# A minibinder against methylthioribose kinase

Our starting design was a 94-residue minibinder that laid a helix and a sheet against methylthioribose kinase from Metalysinibacillus jejuensis. Every structure and every effect on binding here was computed, and none was measured.

The target, possibly one domain of the enzyme: MIQQFIELGQGYGDVYELIALVDTNKHRFHQAFIFTAKTDDGKPVASLAVAFKPVGESKFMPIYLCREGIPYDEEKLAQRIVVFTEAIQAIERNPVTVELKHSSVFKELALYYQHVVGILRMNNYLPNL

The starting binder: QTLEEILRIFFFVSEKLSDDPDKDSMKVTFDGDDLDVKVKRKGDKITIDINYGGEPFELEIETERISKNEIHITITFNVGGEIKTDEIIIRENN

Folding the sequences together gives this model.
């Protein structure tokens, strides 16, 4: 099974592109994620992602990612997080929040997301199809 | 071995192990070098011993369920005796 992050385009509409993918691919929805982390200067940020089941007999699981480093404050969620969460709840699902403790081991957030996928596979939180 | 190289190897290994969850070893070629992997699963702990081109490193992954909605995962990297630890917290909302 191959999971691969697919970064959505740049611009103000990235969360709405992710939501549109969810709406048009409801039957393949696997899991929505809110990844929270801290930047090198300690600022809390979030990225939004949705993993979809493979098409037919494919071994490819796309994980579409909105990776703009959305400012994260769980007492006052940014509008993009609220809109995303409501869209996932509209299909009777909930996002999973994955807190990535900032580690001196990692300098690049995208590389860290690949590491997290490996951990989730080994712990059966992602399908091994 | 750089940390980035170790993470790429782990990402590759995790894919191969997820295709066969009972697999506890593999010997393959990765980026032109021999990759020898052994996996030990005991309770909530997974230990992955890797030898890549003659260089050993180890990962330990330990999972602890804190509550119905919260899971803590601790990852320990041991590269040539240098130990680094990280933590991932998963929270679900019903």
């Amino acid at each position: 099974m191959i999971q691969q992050f697919i970064e959505l385009g740049q611009g103000y509409g990235d969360v709405y592109e992710l939501i549109a993918l969810v709406d048009t691919n409801k039957h393949r929805f696997h899991q929505a994620f809110i990844f929270t982390a801290k930047t090198d200067d300690g600022k809390p940020v979030a990225s939004l992602a949705v993993a979809f089941k493979p098409v037919g007999e494919s071994k490819f699981m796309p994980i579409y990612l909105c990776r703009e480093g959305i400012p994260y404050d769980e007492e006052k969620l940014a509008q993009r997080i609220v809109v995303f969460t409501e869209a996932i709840q509209a299909i009777e699902r909930n996002p999973v929040t994955v807190e990535l403790k900032h580690s001196s081991v990692f300098k690049e957030l995208a590389l860290y997301y690949q590491h997290v996928v490996g951990i989730l596979r080994m712990n059966n939180y992602l399908p091994n199809l | 071995q750089t940390l980035e190289e170790i993470l790429r190897i782990f990402f590759f290994v995790s894919e191969k192990l997820s295709d066969d969850p009972d697999k506890d070893s593999m010997k393959v070629t990765f980026d032109g070098d021999d990759l020898d992997v052994k996996v030990k699963r005991k309770g909530d702990k997974i230990t992955i011993d890797i030898n890549y081109g003659g260089e050993p490193f180890e990962l330990e992954i330990e999972t602890e369920r804190i509550s119905k909605n919260e899971i803590h995962i601790t990852i320990t990297f041991n590269v040539g005796g240098e130990i680094k630890t990280d933590e991932i917290i998963i929270r679900e909302n019903n």

The binder's first helix lay along the target helix running from L111 to N123, and hydrophobic side chains from its sheet gathered around target I119 and M122. Its sixth strand paired backbone to backbone with target T97, E99 and K101. As we go, any residue numbered above 94 is the target's.

## The helix and the sheet facing it

The first mutant was F11Q/I71L/D86E. In the binder, F11 on the helix touched target Q114, V117 and R121, I71 on strand five met Y125, and D86 on strand six lay against F106 and hydrogen-bonded to Y112. Computed binding hardly moved, so the start remained our baseline, the best design so far. Q11 kept only Q114, L71 kept Y125 and E86 kept only F106, suggesting that the lost contacts were dispensable in this pose.

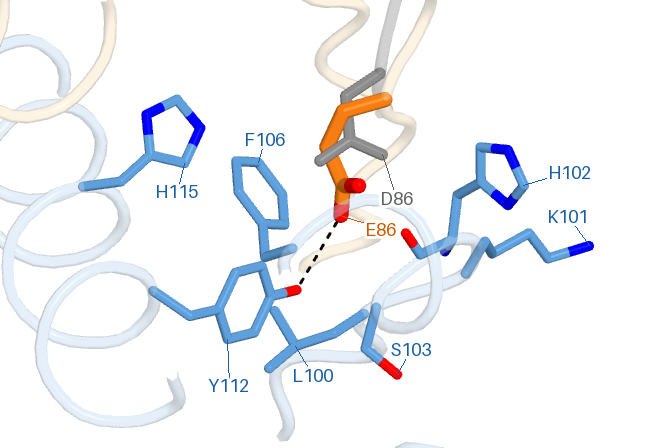
D86E is shown near target F106 and Y112, with the old side chain gray, the new one orange and target residues blue. Here and below, any dashes link polar atoms that lie close in one sampled model; only those that persist from model to model count as bonds in the text.

D86W changed only that aspartate beside target F106 and Y112. The result was a predicted loss. Tryptophan reached F106 and H115 but gave up the hydrogen bond, and several helix contacts rearranged, so its bulk probably fitted poorly.

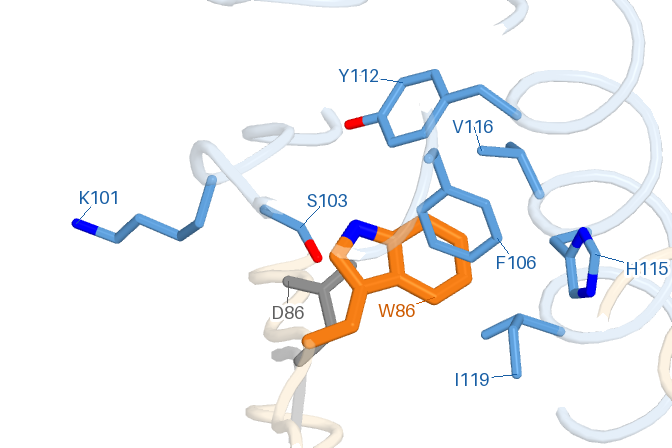
D86W is shown with target F106, Y112 and H115.

L7A shortened a helix leucine that rested on target F106, L111 and H115. Computed binding went up, and this became the baseline. Alanine retained only F106, while binder F11, I73 and F77 picked up target Q4, N123 and V105, respectively. Binder D86 traded Y112 for hydrogen bonds to target S103 and S104. Perhaps the smaller side chain let its neighbors settle.

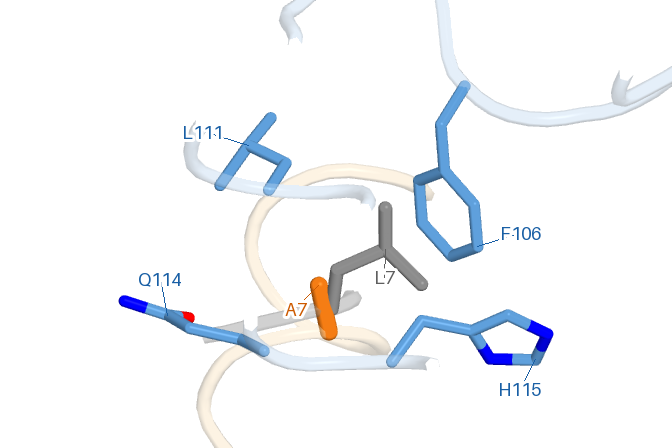
L7A appears beside target F106, L111 and H115.

S14I/T63V/D86L made three polar positions hydrophobic. In the starting structure, S14 had hydrogen-bonded to target R121 and T63 to N123, while D86 now held the two serines. This mutant was a poorer predicted binder. The pose shifted, I14 had no lasting contact, V63 only grazed N123, and L86 lay on F106. Lost hydrogen bonds were a plausible cause, though no single mutation could be blamed.

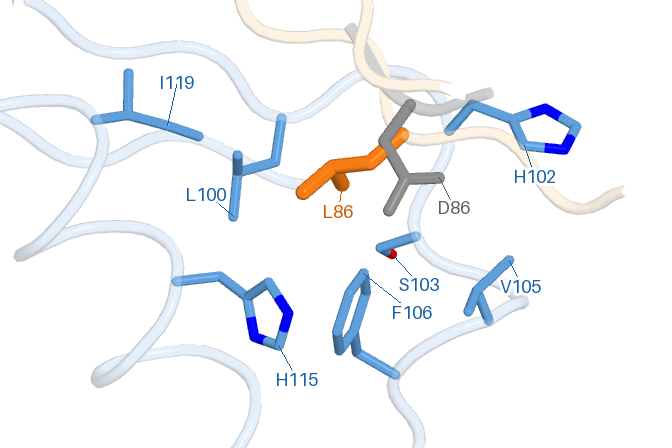
D86L is drawn among target S103, V105 and F106.

In F10W/F11M/T85A, the first phenylalanine had covered target H115, G118 and I119, the second had touched target Q4, Q114, V117 and R121, and the T85 backbone had bonded to S104. Computed binding went down. W10 added M122 and a bond to the H115 backbone, and A85 kept its bond, but M11 packed only against Q114. The thinner packing there may have outweighed the additions.

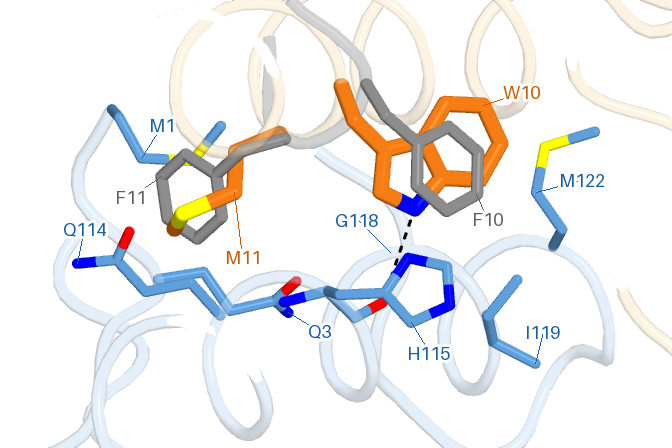
F10W and F11M are shown with target Q114, H115, I119 and M122.

Next came E15L/I48H/I88V. E15 on the helix touched target M1, I48 on strand three brushed M122, and I88 on strand six met L100 and I119. By the model, this mutant was less likely to bind. L15 moved to R121 and L129, H48 found no stable partner, and V88 kept only L100. Binder S14 and L17 also left M122, so reduced hydrophobic coverage may have mattered.

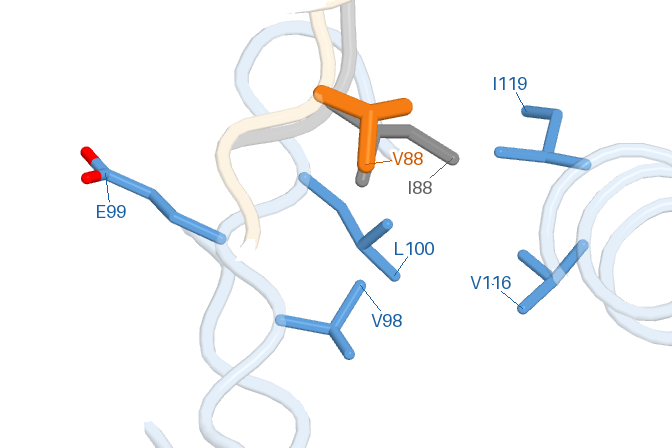
I88V appears with target L100, V116 and I119.

## The helix rim and the paired strand

E4K reversed a charge near the start of the helix, against target L111. Predicted binding was about the same. Lysine still touched L111, suggesting that charge mattered little there.

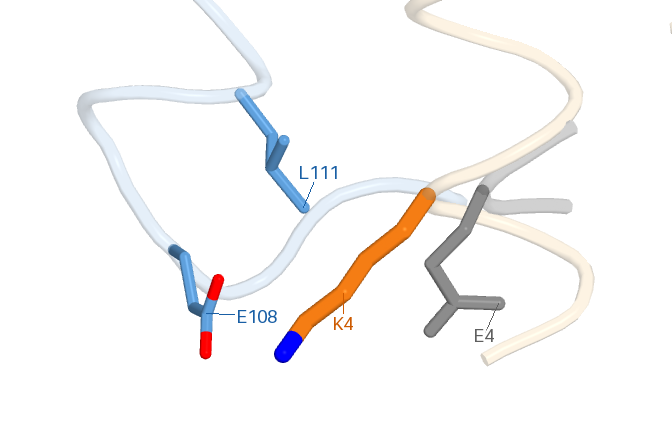
E4K is shown beside target E108 and L111.

E4V/D86N/I89R altered that position, the aspartate holding target S103 and S104, and I89, which lay across target E99 and K101. The predicted loss was large. V4 kept L111, but N86 lost the serine hydrogen bonds, and R89, though still paired with E99, put a positive charge near K101. Either strand mutation could have been costly.

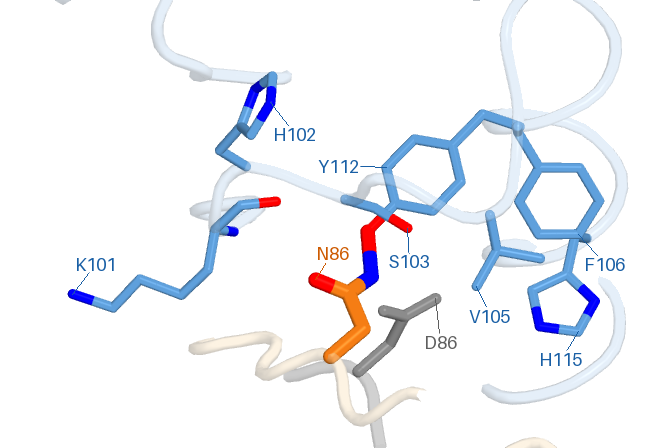
D86N is drawn with target H102, S103 and Y112.

I89Q changed just the isoleucine over target E99 and K101. Computed binding fell. The backbone pairing survived, but the side-chain packing vanished, and the salt bridge from binder R91 moved from target E99 to target E74. The strand apparently benefited from side-chain support as well as backbone bonds.

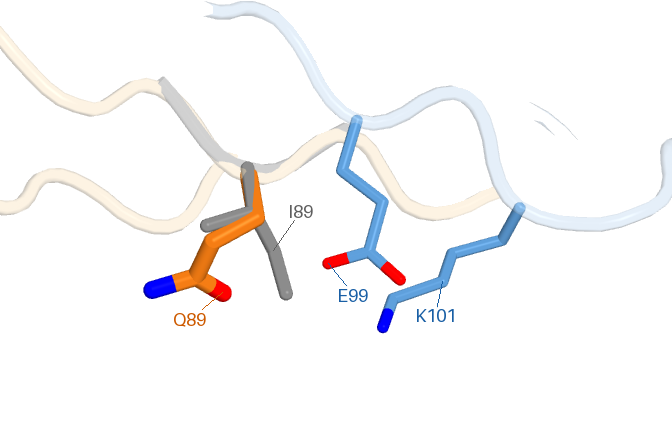
I89Q appears opposite target E99 and K101.

I75F/D86R/N93D involved I75 on strand five, against target I119, the serine-binding D86, and loop residue N93, against target N94. This was a much poorer predicted binder. F75 added H115 as binder F77 lost it, D93 stayed on target N94, and R86 left the serines for H102 and Y112. A long, positive side chain probably suited the serine loop badly, although its effect was not isolated.

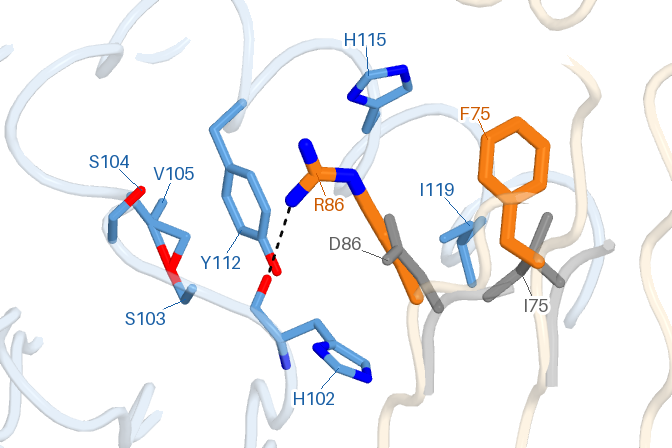
D86R and I75F are shown with target H102, S104, H115 and I119.

F10T removed the helix ring covering target H115, G118 and I119. The model saw little change in binding. Threonine kept only H115, while binder I48 gained M122 and I88 gained V116, which may have compensated.

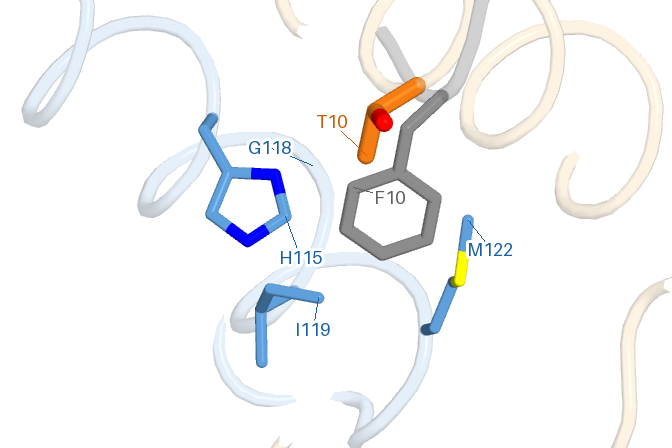
F10T is drawn beside target H115, G118 and I119.

R8L replaced a helix arginine that only skimmed target Q114. Computed binding stayed about level. Leucine skimmed Q114 too, as one might expect at the margin of an interface.

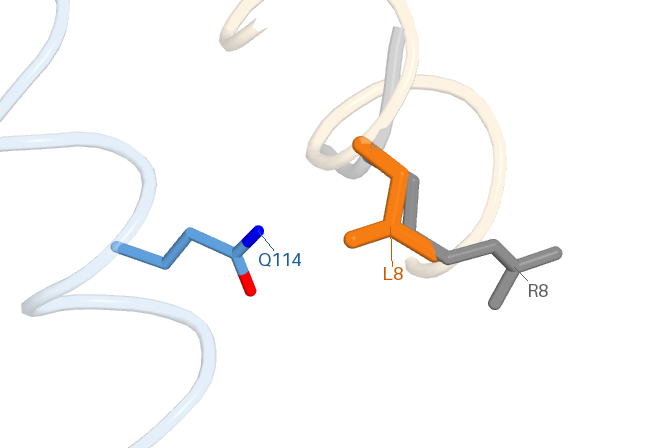
R8L appears with target Q114.

E4N returned to the glutamate on target L111. There was no clear predicted gain or loss. Asparagine kept that contact, as lysine and valine had, so it seemed to need no particular chemistry.

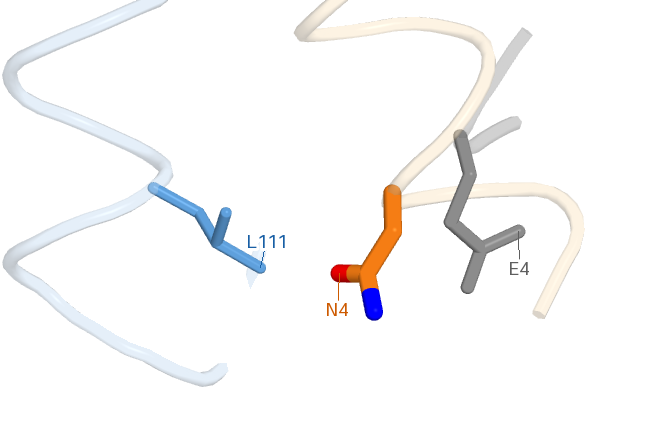
E4N is shown next to target L111.

## The target's loops and the binder's sheet

The baseline still carried only L7A when K84S/I90K/N93D was tried. On strand six, K84 touched target V105 and I90 lay against V98 and Y125; beyond them, N93 met target N94. Computed binding dropped sharply. The model could not place this binder reliably, so no new contacts could be read. Putting a charge against hydrophobic V98 and Y125 was one possible cause.

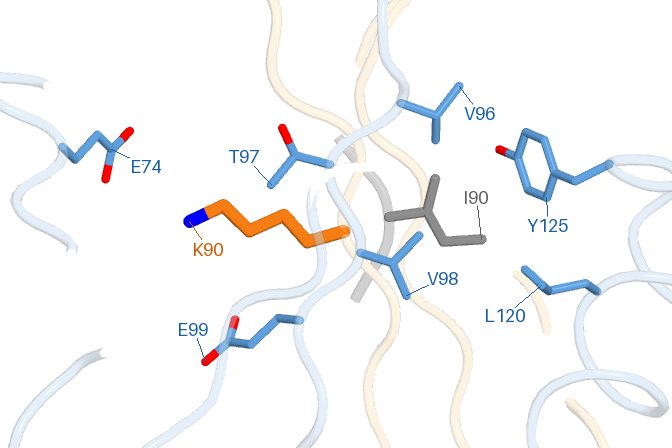
I90K is drawn with target V98, L120 and Y125.

L3K changed a leucine at the start of the helix that touched target V105. It brought a predicted gain and joined the baseline. Lysine kept the packing and added a hydrogen bond to the V105 backbone, while binder S18 bonded to N128. A long carbon chain with a polar tip probably suited this loop.

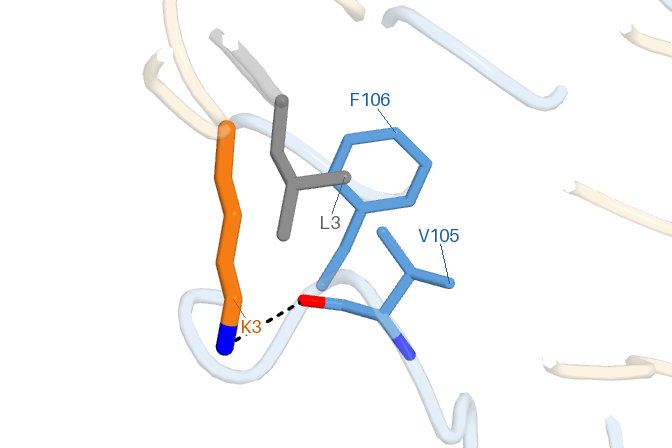
L3K appears beside target V105 and F106.

D20N/L59E/E92F came next. Loop residue D20 had no regular target partner, L59 on strand four just reached H115, and loop residue E92 hydrogen-bonded to Y125. This mutant was more likely to bind, by the model, and all three mutations were kept. N20 remained uninvolved, E59 hydrogen-bonded to H115, and F92 lay on V96. The pose also shifted, taking binder F10 off H115, G118 and I119 and giving binder R8 a salt bridge to E108. The new polar bond, the hydrophobic contact or the repositioning could each have helped.

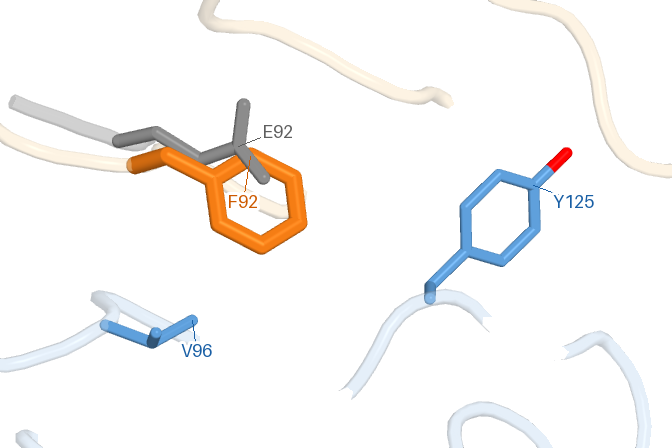
E92F is shown with target V96 and Y125.

I61L/D86E/F92L changed I61 on strand four, against target I119, along with D86, now bonded to S104 and Y112, and F92, on V96. Computed binding declined. L61 added M122, E86 bonded to Y112 and the serine loop, and L92 kept V96, so the local contacts did not readily explain it. Elsewhere, binder E87 lost H102 and I90 lost V98, hinting at a less well seated strand.

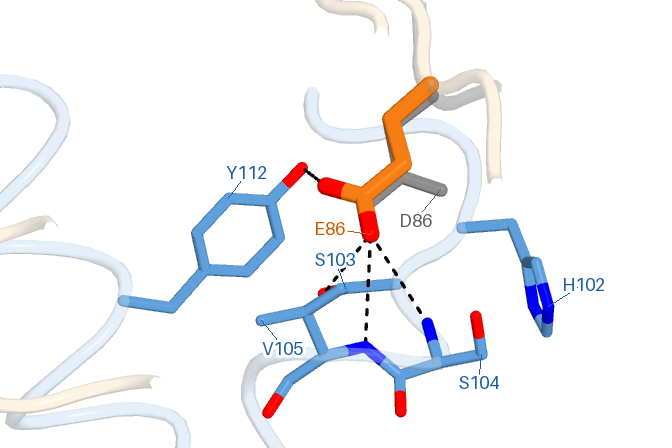
D86E is drawn among target S103, S104, V105 and Y112.

In S18A/V79I/I88V, the helix serine had grazed target G118, the valine on strand five had lacked a consistent contact, and I88 had touched L100, Y112 and V116. This was a better predicted binder and became the baseline. A18 packed against R121 and M122, I79 reached V105, and V88 kept L100 and V116. Binder S14 also bonded to H115. Added packing at both ends of the interface may have helped; I88V had also appeared in a predicted loss, so its own contribution stayed unclear.

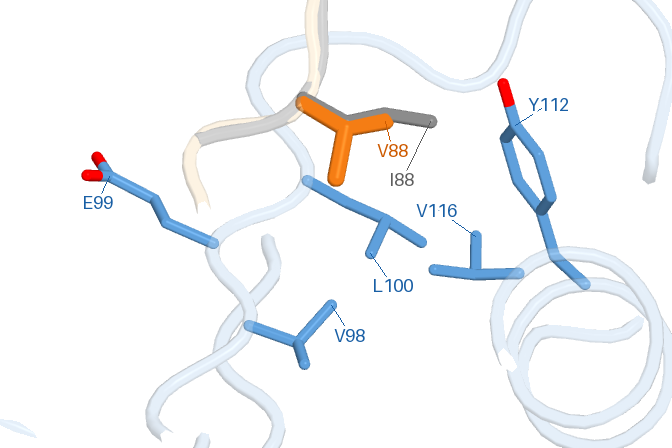
I88V appears with target L100, Y112 and V116.

E15N/E59Y/I90V changed E15, which touched target I2 and bonded to the backbone of target Q3, together with E59, bonded to H115, and I90, on V98 and L120. The model made this mutant far less likely to bind. N15 bonded to R121 instead, Y59 touched H115 without a hydrogen bond, and V90 lost V98. These changes may have added up.

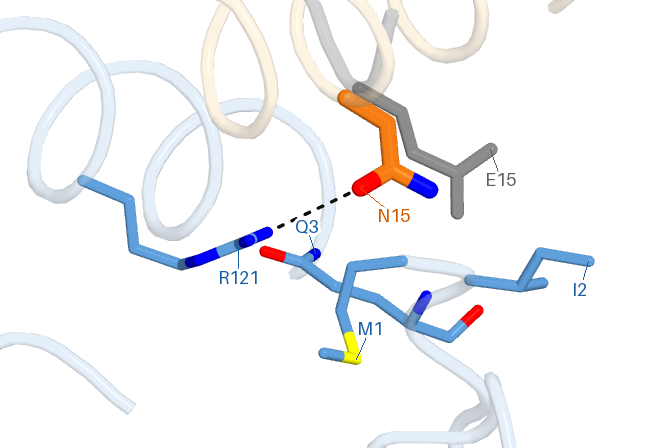
E15N is shown with target I2, Q3 and R121.

## The whole interface

The best design carried L3K/L7A/S18A/D20N/L59E/V79I/I88V/E92F. It was a far better predicted binder than the start, and its interface was modelled with confidence.

Its sequence: QTKEEIARIFFFVSEKLADNPDKDSMKVTFDGDDLDVKVKRKGDKITIDINYGGEPFEEEIETERISKNEIHITITFNIGGEIKTDEVIIRFNN

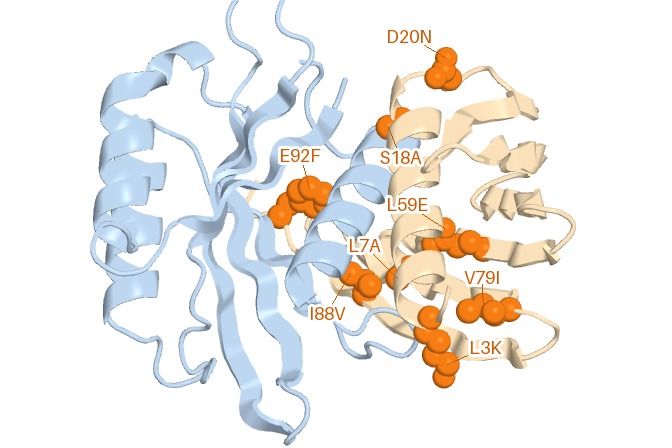
The final complex is shown with the target pale blue, the binder pale orange and side chains that differ from the start as orange spheres.

So what did this target want? The predictions favored a binder strand paired with target T97, E99 and K101, supported by isoleucine at binder 89 and a hydrophobic side chain at 90 long enough to reach V98. They favored a short acid at binder 86, beside target S104 and Y112: no mutant replacing it improved, although only tryptophan was tested alone.

On the binder helix, the predictions favored alanine at 7 and lysine at 3, though the lysine's contact did not persist in the final pose, and they tolerated changes at 4, 8 and 10. Binder L17, I46, I61 and I75 supplied hydrophobic cover for target I119 and M122. A hydrogen-bonding glutamate at 59 and nonpolar side chains at 18, 79 and 92 were favored within combinations. The things to avoid, by the model, were bulk at 86 and glutamine at 89 and, less certainly, positive charge at 86, 89 or 90.